An exposed strand edge beside a helix presents a binder with a mixed chemical problem. Backbone groups need hydrogen-bond partners, aromatic rings offer greasy surface, and the charged side chains among them are costly to take out of water. Such was the site on this target, a small ubiquitin-related modifier 2-like protein from Solanoideae.

Target sequence: MEQPRNVNSILELTIQSQDGSKLFFRMKPNITMRTIFKYYCKEKQIIDYRTVHFVFDGQRISARMTVEEAGLKDSNQIDAVLDQDGGGYAL

The starting binder, an antibody Fv: VH: EVQLVESGGGLVQPGGSLRLSCAASGFTYSNLQDHWVRQAPGKGLEWVASIDLSSGSTSYADSVKGRFTISADTSKNTAYLQMNSLRAEDTAVYYCARPRVVRLDDIEIYNNKLYWGQGTLVTVSS VL: DIQMTQSPSSLSASVGDRVTITCRASQSIGSALAWYQQKPGKAPKLLIYSAYDLQSGVPSRFSGSRSGTDFTLTISSLQPEDFATYYCQQTLGPWTFGQGTKVEIK

The two are predicted to dock like this:
């Protein structure tokens, strides 16, 4: 039986934008969420990642966590929602 | 540099078989999708088959179901299209396509943008 | 399956003209739409992905837009190298393509 060396195994995560588009990330689980959020925002031409709510399983993900600390597993999907000051979309 | 190179096209009689290959280079990870698209002479583009390399899940156009099989060898970074029971209407240039991967530090990033190979011609005629 | 209805099937235009090509999806696909340019004997070349986003190296005279399930490729000032066939593609899957629009010199 093959012994897995999966402590730093490569994971694939998806970030889905509000428009339905998907961006896929492959990384080791020790990568910080901040790095992922910055690259998502670079691809989407968003200046400051802190203006985006990144949500998984109903909870906002902290940029300070690693992928592993955030409890994310292979094939998990994160939703990106723009942080707006109006409640218009809440209605 | 990311490249896709198709091979295995040629002339074959109706009812015959061919195996196409799509060799990829410049991809770092094996968890990519691979897709085949064909174009008959003077016609538009038609999707043929897809494989998700991470799950092994496959899908096929109705026109080829039961006759074509997509597969991959991740150790060779190569996808295959096995084409059996070929018909004249299968005559086309066959392209493979894969998502474009952007590599930044220790992270690979991609979307549904695709690299395309050059195509390989399959001619099915008596 | 998601049908992509592309129009027109062909058009004739002069250098400098504004050219508009449309695709309609048979159901909602969000922004999961790509535009390709194809010249005879060549593989398709990506122009626009995610309905709006210009591929690197593609001139800024190309743009994409969306209204619901209607998608538009615009060439603001047609150049000699733009005479080609253009295809849309929905990228949700299973992939389907528009039938193509041939842009010809008048």

All structures and outcomes here were computed, not measured, with each effect judged by comparing predicted interfaces. Numbering runs sequentially along each chain and follows no antibody scheme. Binder residues are labelled heavy or light; all others belong to the target.

## Round 1: Light Ser50

The binder bearing glutamine in place of light Ser50 was predicted to perform like the starting design. The serine, in CDR-L2, had no steady contact, whereas glutamine lay against the target's Phe24. That extra touch brought no evident benefit, and serine stayed.

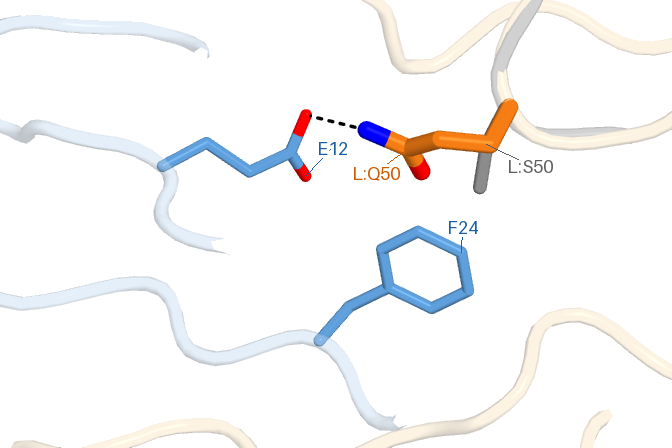
Glutamine (orange) in place of light Ser50 (gray, overlaid on the new pose), with target Glu12 and Phe24 in blue. Throughout, dashed lines are the polar contacts of just the one model drawn; only those that persist from model to model count as bonds in the text.

## Round 2: Four loops at once

Tyrosine in place of heavy Leu32, proline in place of heavy Lys113, threonine in place of light Ala51 and isoleucine in place of light Pro94 conferred greatly diminished predicted binding. Of the original residues, only heavy Leu32 even grazed the target, at Arg26. The variant could not be placed reliably, so contacts offer no explanation, though adding one proline and removing another may have disturbed the loops.

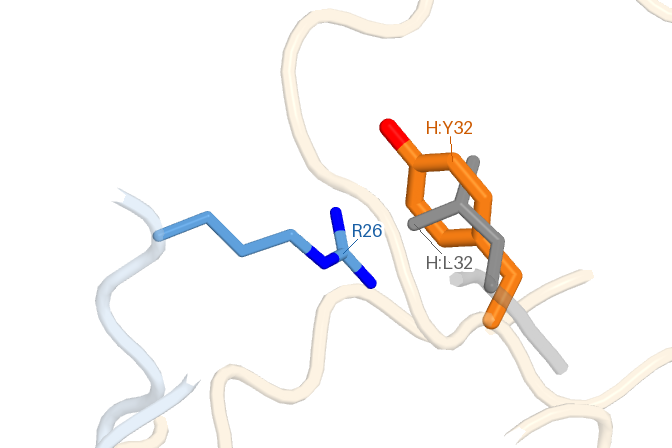
Tyrosine in place of heavy Leu32, overlaid on the earlier pose, with target Arg26.

## Round 3: Heavy Tyr29

With phenylalanine in place of heavy Tyr29, modelled binding was about the same. Neither ring made steady contact with the target, so the missing hydroxyl presumably mattered little. The starting design remained the best so far.

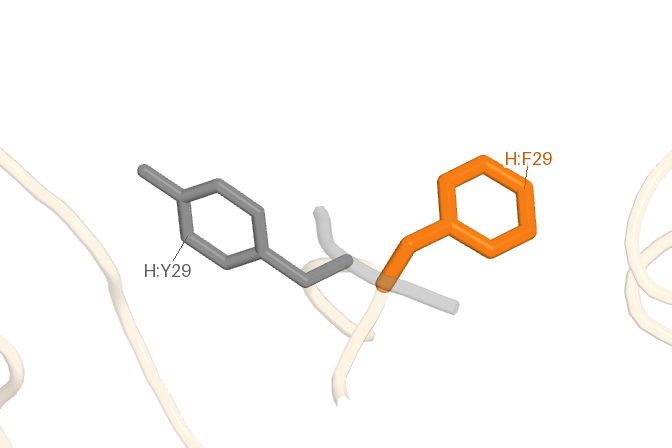
Phenylalanine in place of heavy Tyr29, with no target residue near enough to draw.

## Round 4: CDR-L1 and two heavy loops

A variant with aspartate in place of heavy Ser55, glycine in place of heavy Asp106, valine in place of light Ile29 and phenylalanine in place of light Gly30 was predicted to be a stronger binder. All four replacements were carried forward.

Light Phe30 reached Ile10, Leu11 and Asp74, where glycine had made no lasting contact. Heavy 106 remained marginal, and heavy 55 and light 29 stayed off the target. The pose also shifted: heavy Asp105 settled against Tyr39, heavy Glu108 against Arg26, and heavy Ile107 traded Tyr39 for Ile36. Covering a hydrophobic patch with the new ring is a plausible source of the gain, but that replacement was not tested alone.

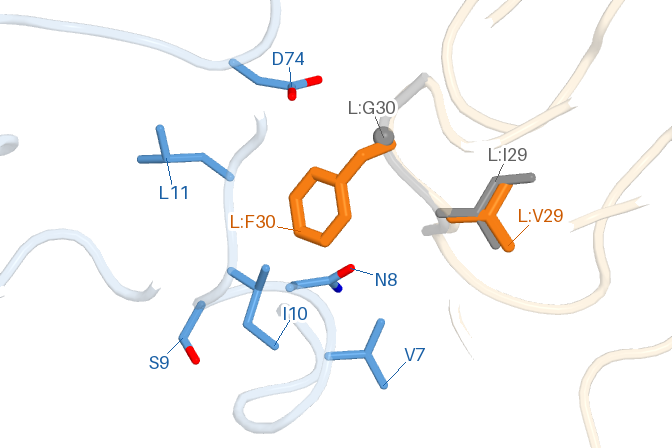
Phenylalanine in place of light Gly30 and valine in place of light Ile29, with target residues including Ile10, Leu11 and Asp74.

## Round 5: Heavy Arg100

After histidine was put in place of heavy Arg100, predicted binding improved, and the replacement was kept. In CDR-H3, arginine's salt bridge to Glu43 on the target helix became a hydrogen bond from histidine. Exposed salt bridges often pay less than one might expect, and a compact, less flexible partner may have met the carboxylate at lower cost.

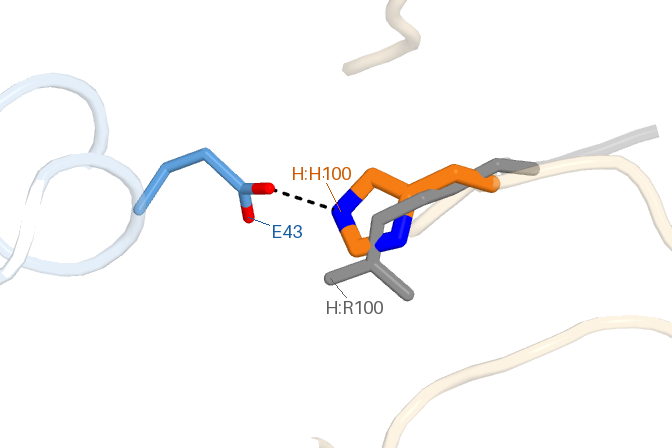
Histidine in place of heavy Arg100, with target Glu43.

## Round 6: Heavy Glu108 and light Leu92

Relative to the best design so far, isoleucine in place of heavy Glu108 with valine in place of light Leu92 seemed to favor complex formation in the model. Both were kept.

Heavy 108 gave up its salt bridge to Arg26 but retained its packing and backbone hydrogen bond there. The shorter light Val92 drew back from Arg26, and heavy Tyr110 lost a hydrogen bond to it. These losses do not explain a gain, although isoleucine's branched side chain favors an extended backbone and may have steadied the strand pairing.

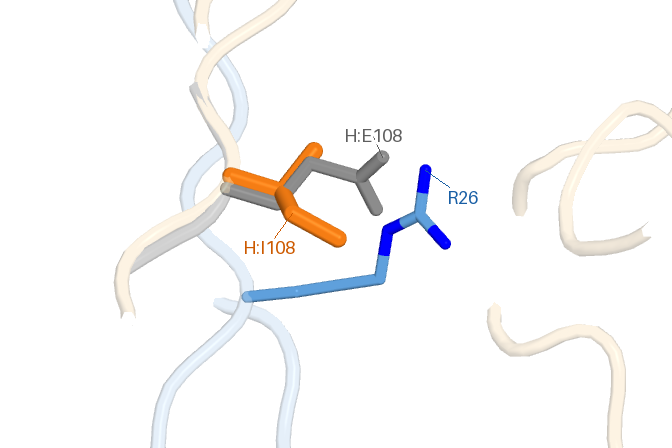
Isoleucine in place of heavy Glu108, with target Arg26.

## Round 7: Heavy His100

The binder bearing glutamate in place of heavy His100 fell far short of the best design so far in predicted binding. The hydrogen bond to Glu43 vanished, and heavy Tyr110 no longer rested on Glu12. Arginine and histidine can both donate a hydrogen bond to a carboxylate, whereas glutamate probably repelled it.

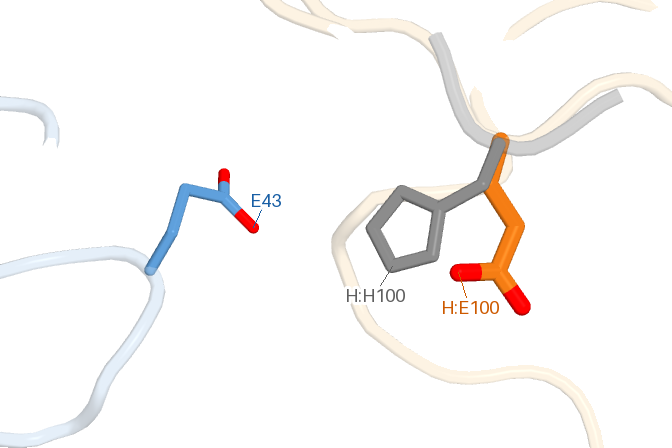
Glutamate in place of heavy His100, with target Glu43.

## Round 8: Heavy Tyr110

Judged against the best design so far, phenylalanine in place of heavy Tyr110 conferred much weaker predicted binding. The ring still lay against Phe24 and Arg26, and the backbone still bonded to Phe24, but both the hydrogen bond and the packing with Glu12 were gone.

The losses spread. Light Ser31 lost its backbone hydrogen bond with Glu12, light Phe30 left Leu11, and heavy Ile108 stopped packing against Arg26. One hydroxyl apparently helped organize contacts on both chains.

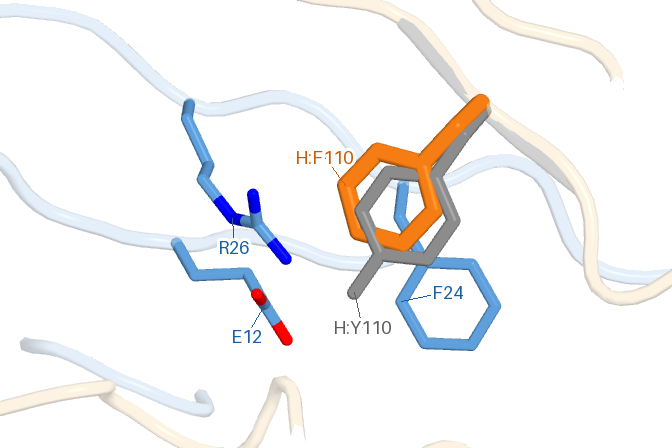
Phenylalanine in place of heavy Tyr110, with target Glu12, Phe24 and Arg26.

## Round 9: Heavy Gly106 and Tyr110

With arginine in place of heavy Gly106 and valine in place of heavy Tyr110, computed binding was reduced. Valine, like phenylalanine, held Phe24 and Arg26 but lost Glu12. Heavy Asp105 also lost its hydrogen bond to Tyr39. New contacts, from heavy Arg106 to Ile31, heavy Ile109 to Glu43 and heavy Asn112 to Arg26, may have cushioned the fall.

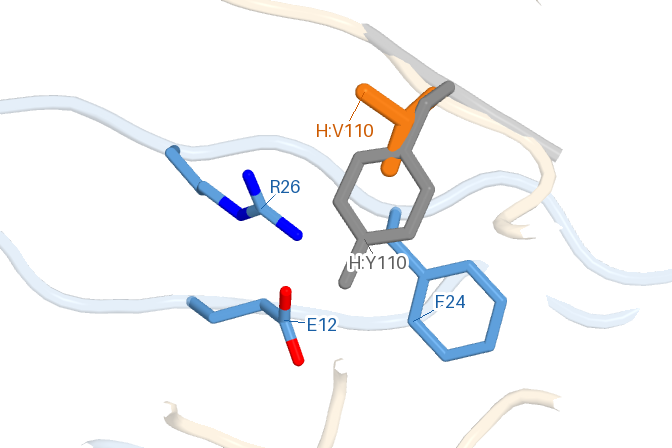
Valine in place of heavy Tyr110, with target Glu12, Phe24 and Arg26.

## Round 10: Four aromatic rings

The variant with histidine in place of heavy Val102, tryptophan in place of both heavy Gly106 and heavy Ile108, and tyrosine in place of light Val92 was a far weaker binder in the prediction. Heavy Trp108 preserved the contacts with Arg26, but none of the rings gained a steady new partner. The pose moved, and light Phe30 came away from Ile10, Leu11 and Glu12, suggesting that the added bulk had displaced the light chain.

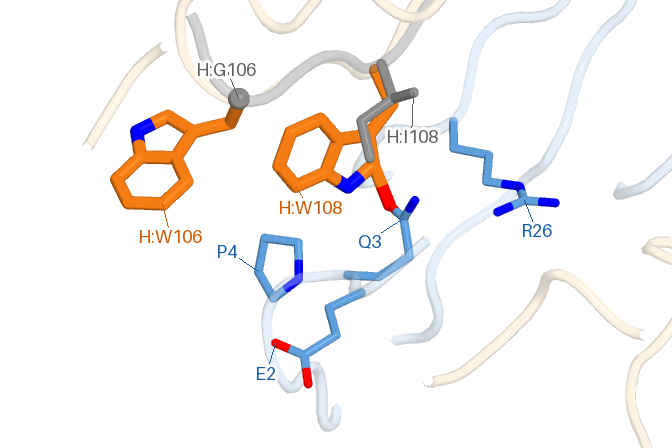
Tryptophan in place of heavy Ile108 and heavy Gly106, with target Glu2, Gln3, Pro4 and Arg26.

## Round 11: Heavy Val102

Predicted binding was essentially unchanged after isoleucine went in place of heavy Val102. The extra carbon turned a glancing contact with Glu43 into packing, but a hydrocarbon probably had little to offer this charged residue. Valine stayed.

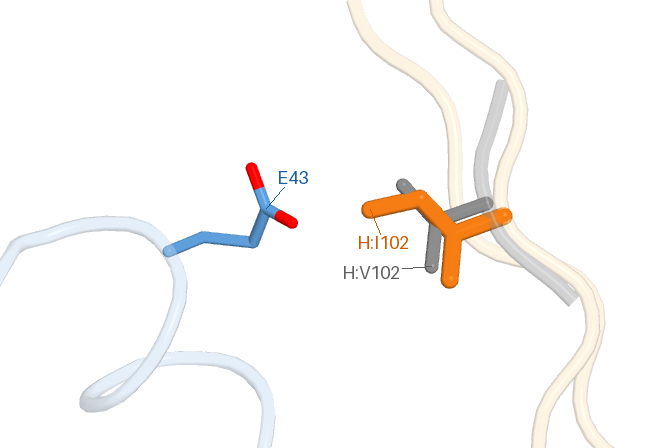
Isoleucine in place of heavy Val102, with target Glu43.

## Round 12: Heavy Tyr110 and light Val92

Tryptophan in place of heavy Tyr110, together with tyrosine in place of light Val92, seemed to strongly disfavor the modelled complex. Tryptophan added Phe25 to the residues that tyrosine had covered, but made no hydrogen bond to Glu12. Light Tyr92 reached Gln3. As in round 10, the pose shifted and light Phe30 lost Ile10, Leu11 and Glu12. Both variants carried light Tyr92, so tryptophan cannot take all the blame.

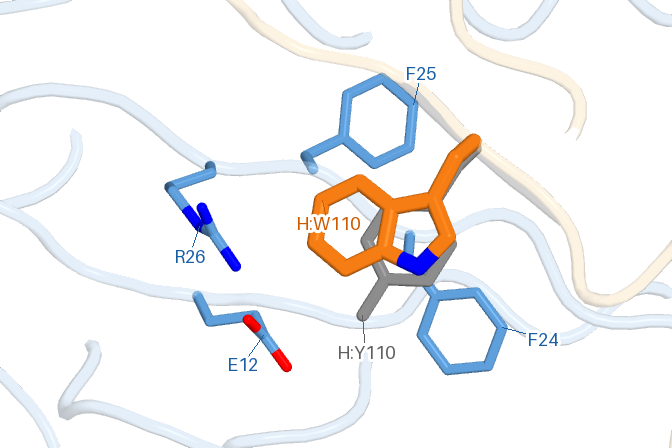
Tryptophan in place of heavy Tyr110, with target Glu12, Phe24, Phe25 and Arg26.

## Round 13: Light Asp53

The binder bearing alanine in place of light Asp53 was predicted to underperform the best design so far by a wide margin. This CDR-L2 aspartate had lain against Lys22 and formed a salt bridge with it, and alanine did neither. No other contact changed, which points to this charge pair as an important anchor.

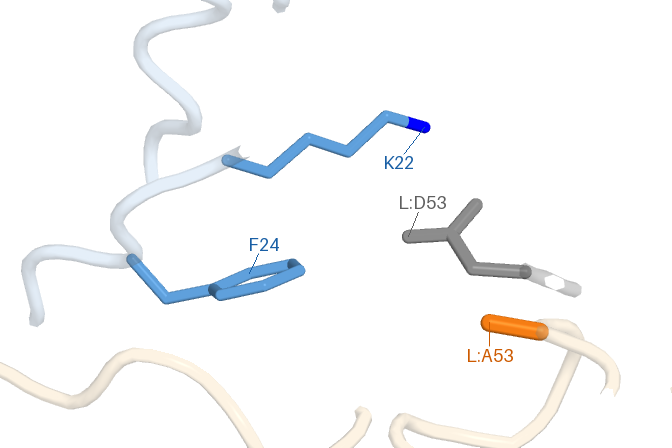
Alanine in place of light Asp53, with target Lys22 and Phe24.

## Round 14: Two positions on each chain

Isoleucine in place of heavy Ser30, tyrosine in place of heavy Leu104, glutamate in place of light Ser50 and isoleucine in place of light Thr91 conferred sharply diminished predicted binding.

Heavy Tyr104 kept leucine's contact with Tyr39, added Lys42 and hydrogen-bonded to Glu43, while neither new isoleucine engaged the target. Light Glu50, however, brought a negative charge close to Glu12, and light Ser31 lost its hydrogen bonds to that residue. Repulsion may have outweighed the new contacts on the helix.

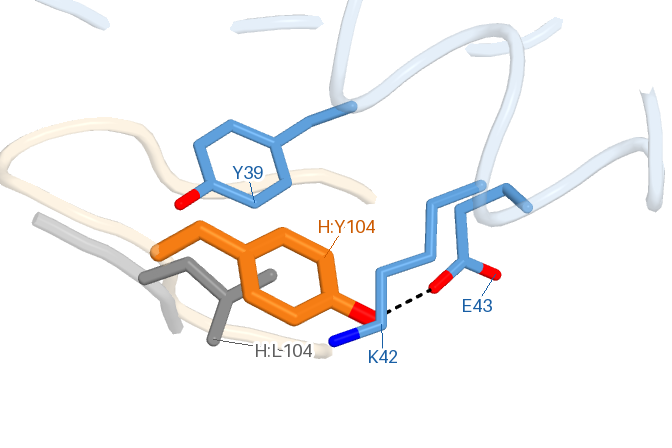
Tyrosine in place of heavy Leu104, with target Tyr39, Lys42 and Glu43.

## Round 15: Along CDR-H3

With leucine in place of both heavy Ile107 and heavy Tyr110, glutamine in place of heavy Asn111 and valine in place of heavy Asn112, expected binding dropped steeply. Heavy Ile107 had nestled among Phe25, Met27, Ile31, Thr35 and Tyr39, while the asparagines only brushed the target strand. No dependable pose emerged, leaving the cause uncertain, though round 8 makes the missing tyrosine a suspect.

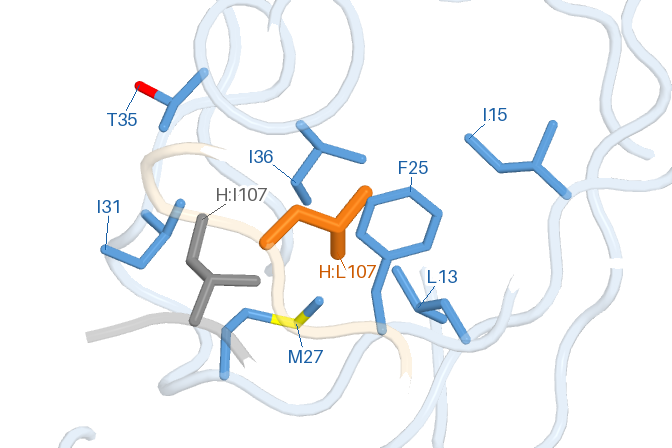
Leucine in place of heavy Ile107, overlaid on the earlier pose, with target residues including Phe25, Met27, Ile31 and Thr35.

## Round 16: CDR-H1 and CDR-L1

The variant with asparagine in place of heavy Tyr29, arginine in place of heavy Ser30, leucine in place of light Phe30 and methionine in place of light Ser31 was computed to be a much weaker binder.

The heavy positions stayed peripheral, and light Leu30 touched the same residues as phenylalanine had. Light Met31 kept the backbone bond with Glu12 and reached Ser75, but lacked serine's side-chain hydrogen bond to Glu12. That loss may have mattered, as may lost packing between heavy Ile108 and Arg26. New light-chain contacts with Phe24 and Arg26 did not compensate.

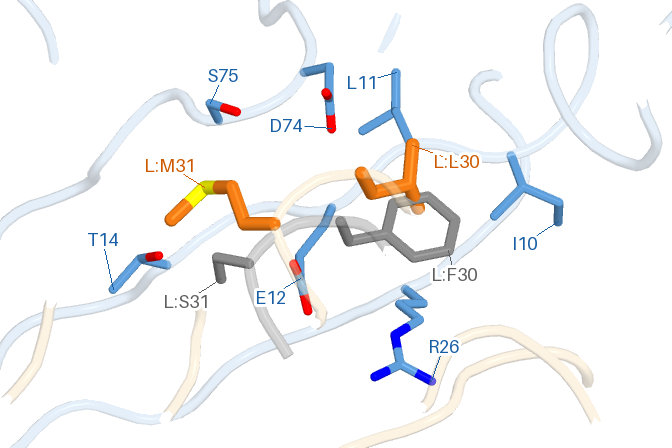
Leucine in place of light Phe30 and methionine in place of light Ser31, with target residues including Ile10, Leu11, Glu12 and Ser75.

## Round 17: Heavy Leu104 and light Ser31

After phenylalanine went in place of heavy Leu104 and alanine in place of light Ser31, predicted binding was greatly reduced. Alanine gave up the hydrogen bonds with Glu12 and merely skimmed Asp19. Heavy Phe104 still met Tyr39, but heavy Asp105 lost its hold on that ring and heavy His100 its bond to Glu43. With both sides of the interface disturbed, either replacement could have been responsible.

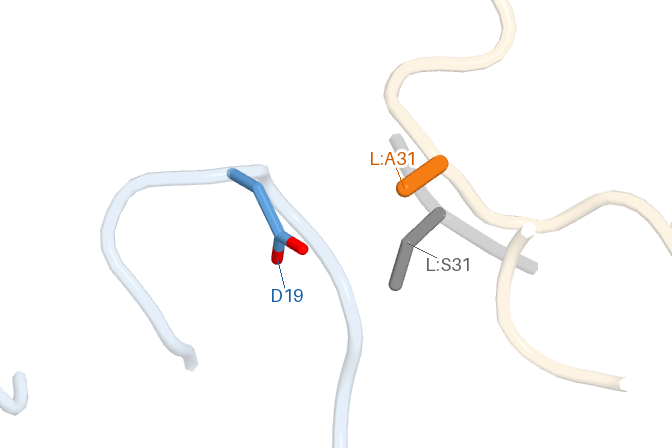
Alanine in place of light Ser31, with the old binder overlaid on the new pose and target Asp19 drawn.

## Round 18: The middle of CDR-H3

Serine in place of heavy Leu104, proline in place of heavy Gly106, threonine in place of heavy Ile109 and glutamate in place of heavy Tyr110 appeared to disfavor complex formation severely in the model. The new contacts are unknown because no credible pose was found. The set put polar groups where leucine and isoleucine had covered Tyr39, and an acid where tyrosine had bonded to Glu12, both likely mismatches.

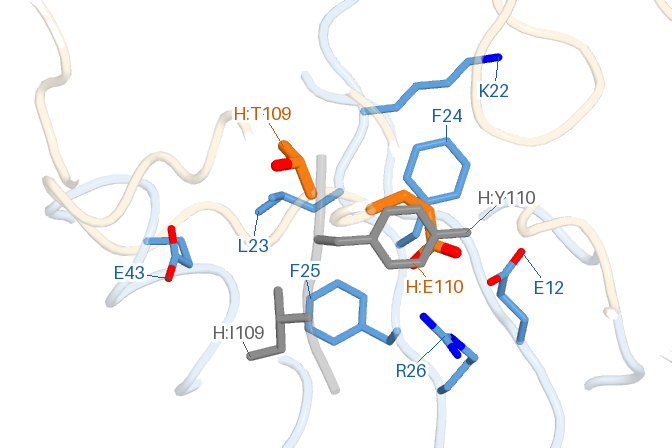
Glutamate in place of heavy Tyr110 and threonine in place of heavy Ile109, overlaid on the earlier pose, with target residues including Glu12, Leu23, Phe24 and Phe25.

## What this target wants

The best design overall came from round 6, with a confidently modelled interface and far better predicted binding than the start. It carried heavy Asp55, heavy His100, heavy Gly106, heavy Ile108, light Val29, light Phe30 and light Val92.

Its sequence: VH: EVQLVESGGGLVQPGGSLRLSCAASGFTYSNLQDHWVRQAPGKGLEWVASIDLSDGSTSYADSVKGRFTISADTSKNTAYLQMNSLRAEDTAVYYCARPHVVRLDGIIIYNNKLYWGQGTLVTVSS VL: DIQMTQSPSSLSASVGDRVTITCRASQSVFSALAWYQQKPGKAPKLLIYSAYDLQSGVPSRFSGSRSGTDFTLTISSLQPEDFATYYCQQTVGPWTFGQGTKVEIK

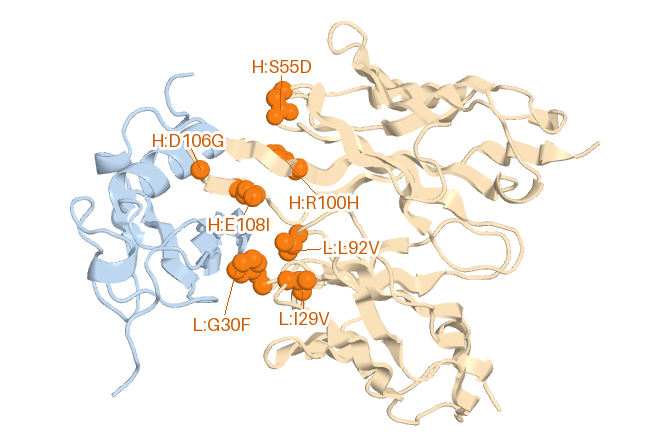
The final complex, with the target pale blue, the binder pale orange and side chains that differ from the start as orange spheres.

The predictions favored a CDR-H3 that pairs with the target strand, through backbone hydrogen bonds from heavy 108 to Arg26 and heavy 110 to Phe24. Aliphatic side chains at heavy 104, 107 and 109 covered the hydrophobic surface around Phe25 and Tyr39, and light Phe30 covered Ile10 and Leu11, though none of these was varied alone.

The clearest preferences were polar: tyrosine at heavy 110 for Glu12, aspartate at light 53 for Lys22, and a hydrogen-bond donor at heavy 100 for Glu43, with histidine ahead of arginine. Combined replacements also suggested keeping serine at light 31 as another partner for Glu12. Arg26, by contrast, did not appear to need a salt bridge.

The predictions went against designs that put acids beside Glu12 or Glu43, removed those polar partners, or added bulky rings around Arg26 while dislodging light Phe30. Extra contact alone was no reliable sign of improvement.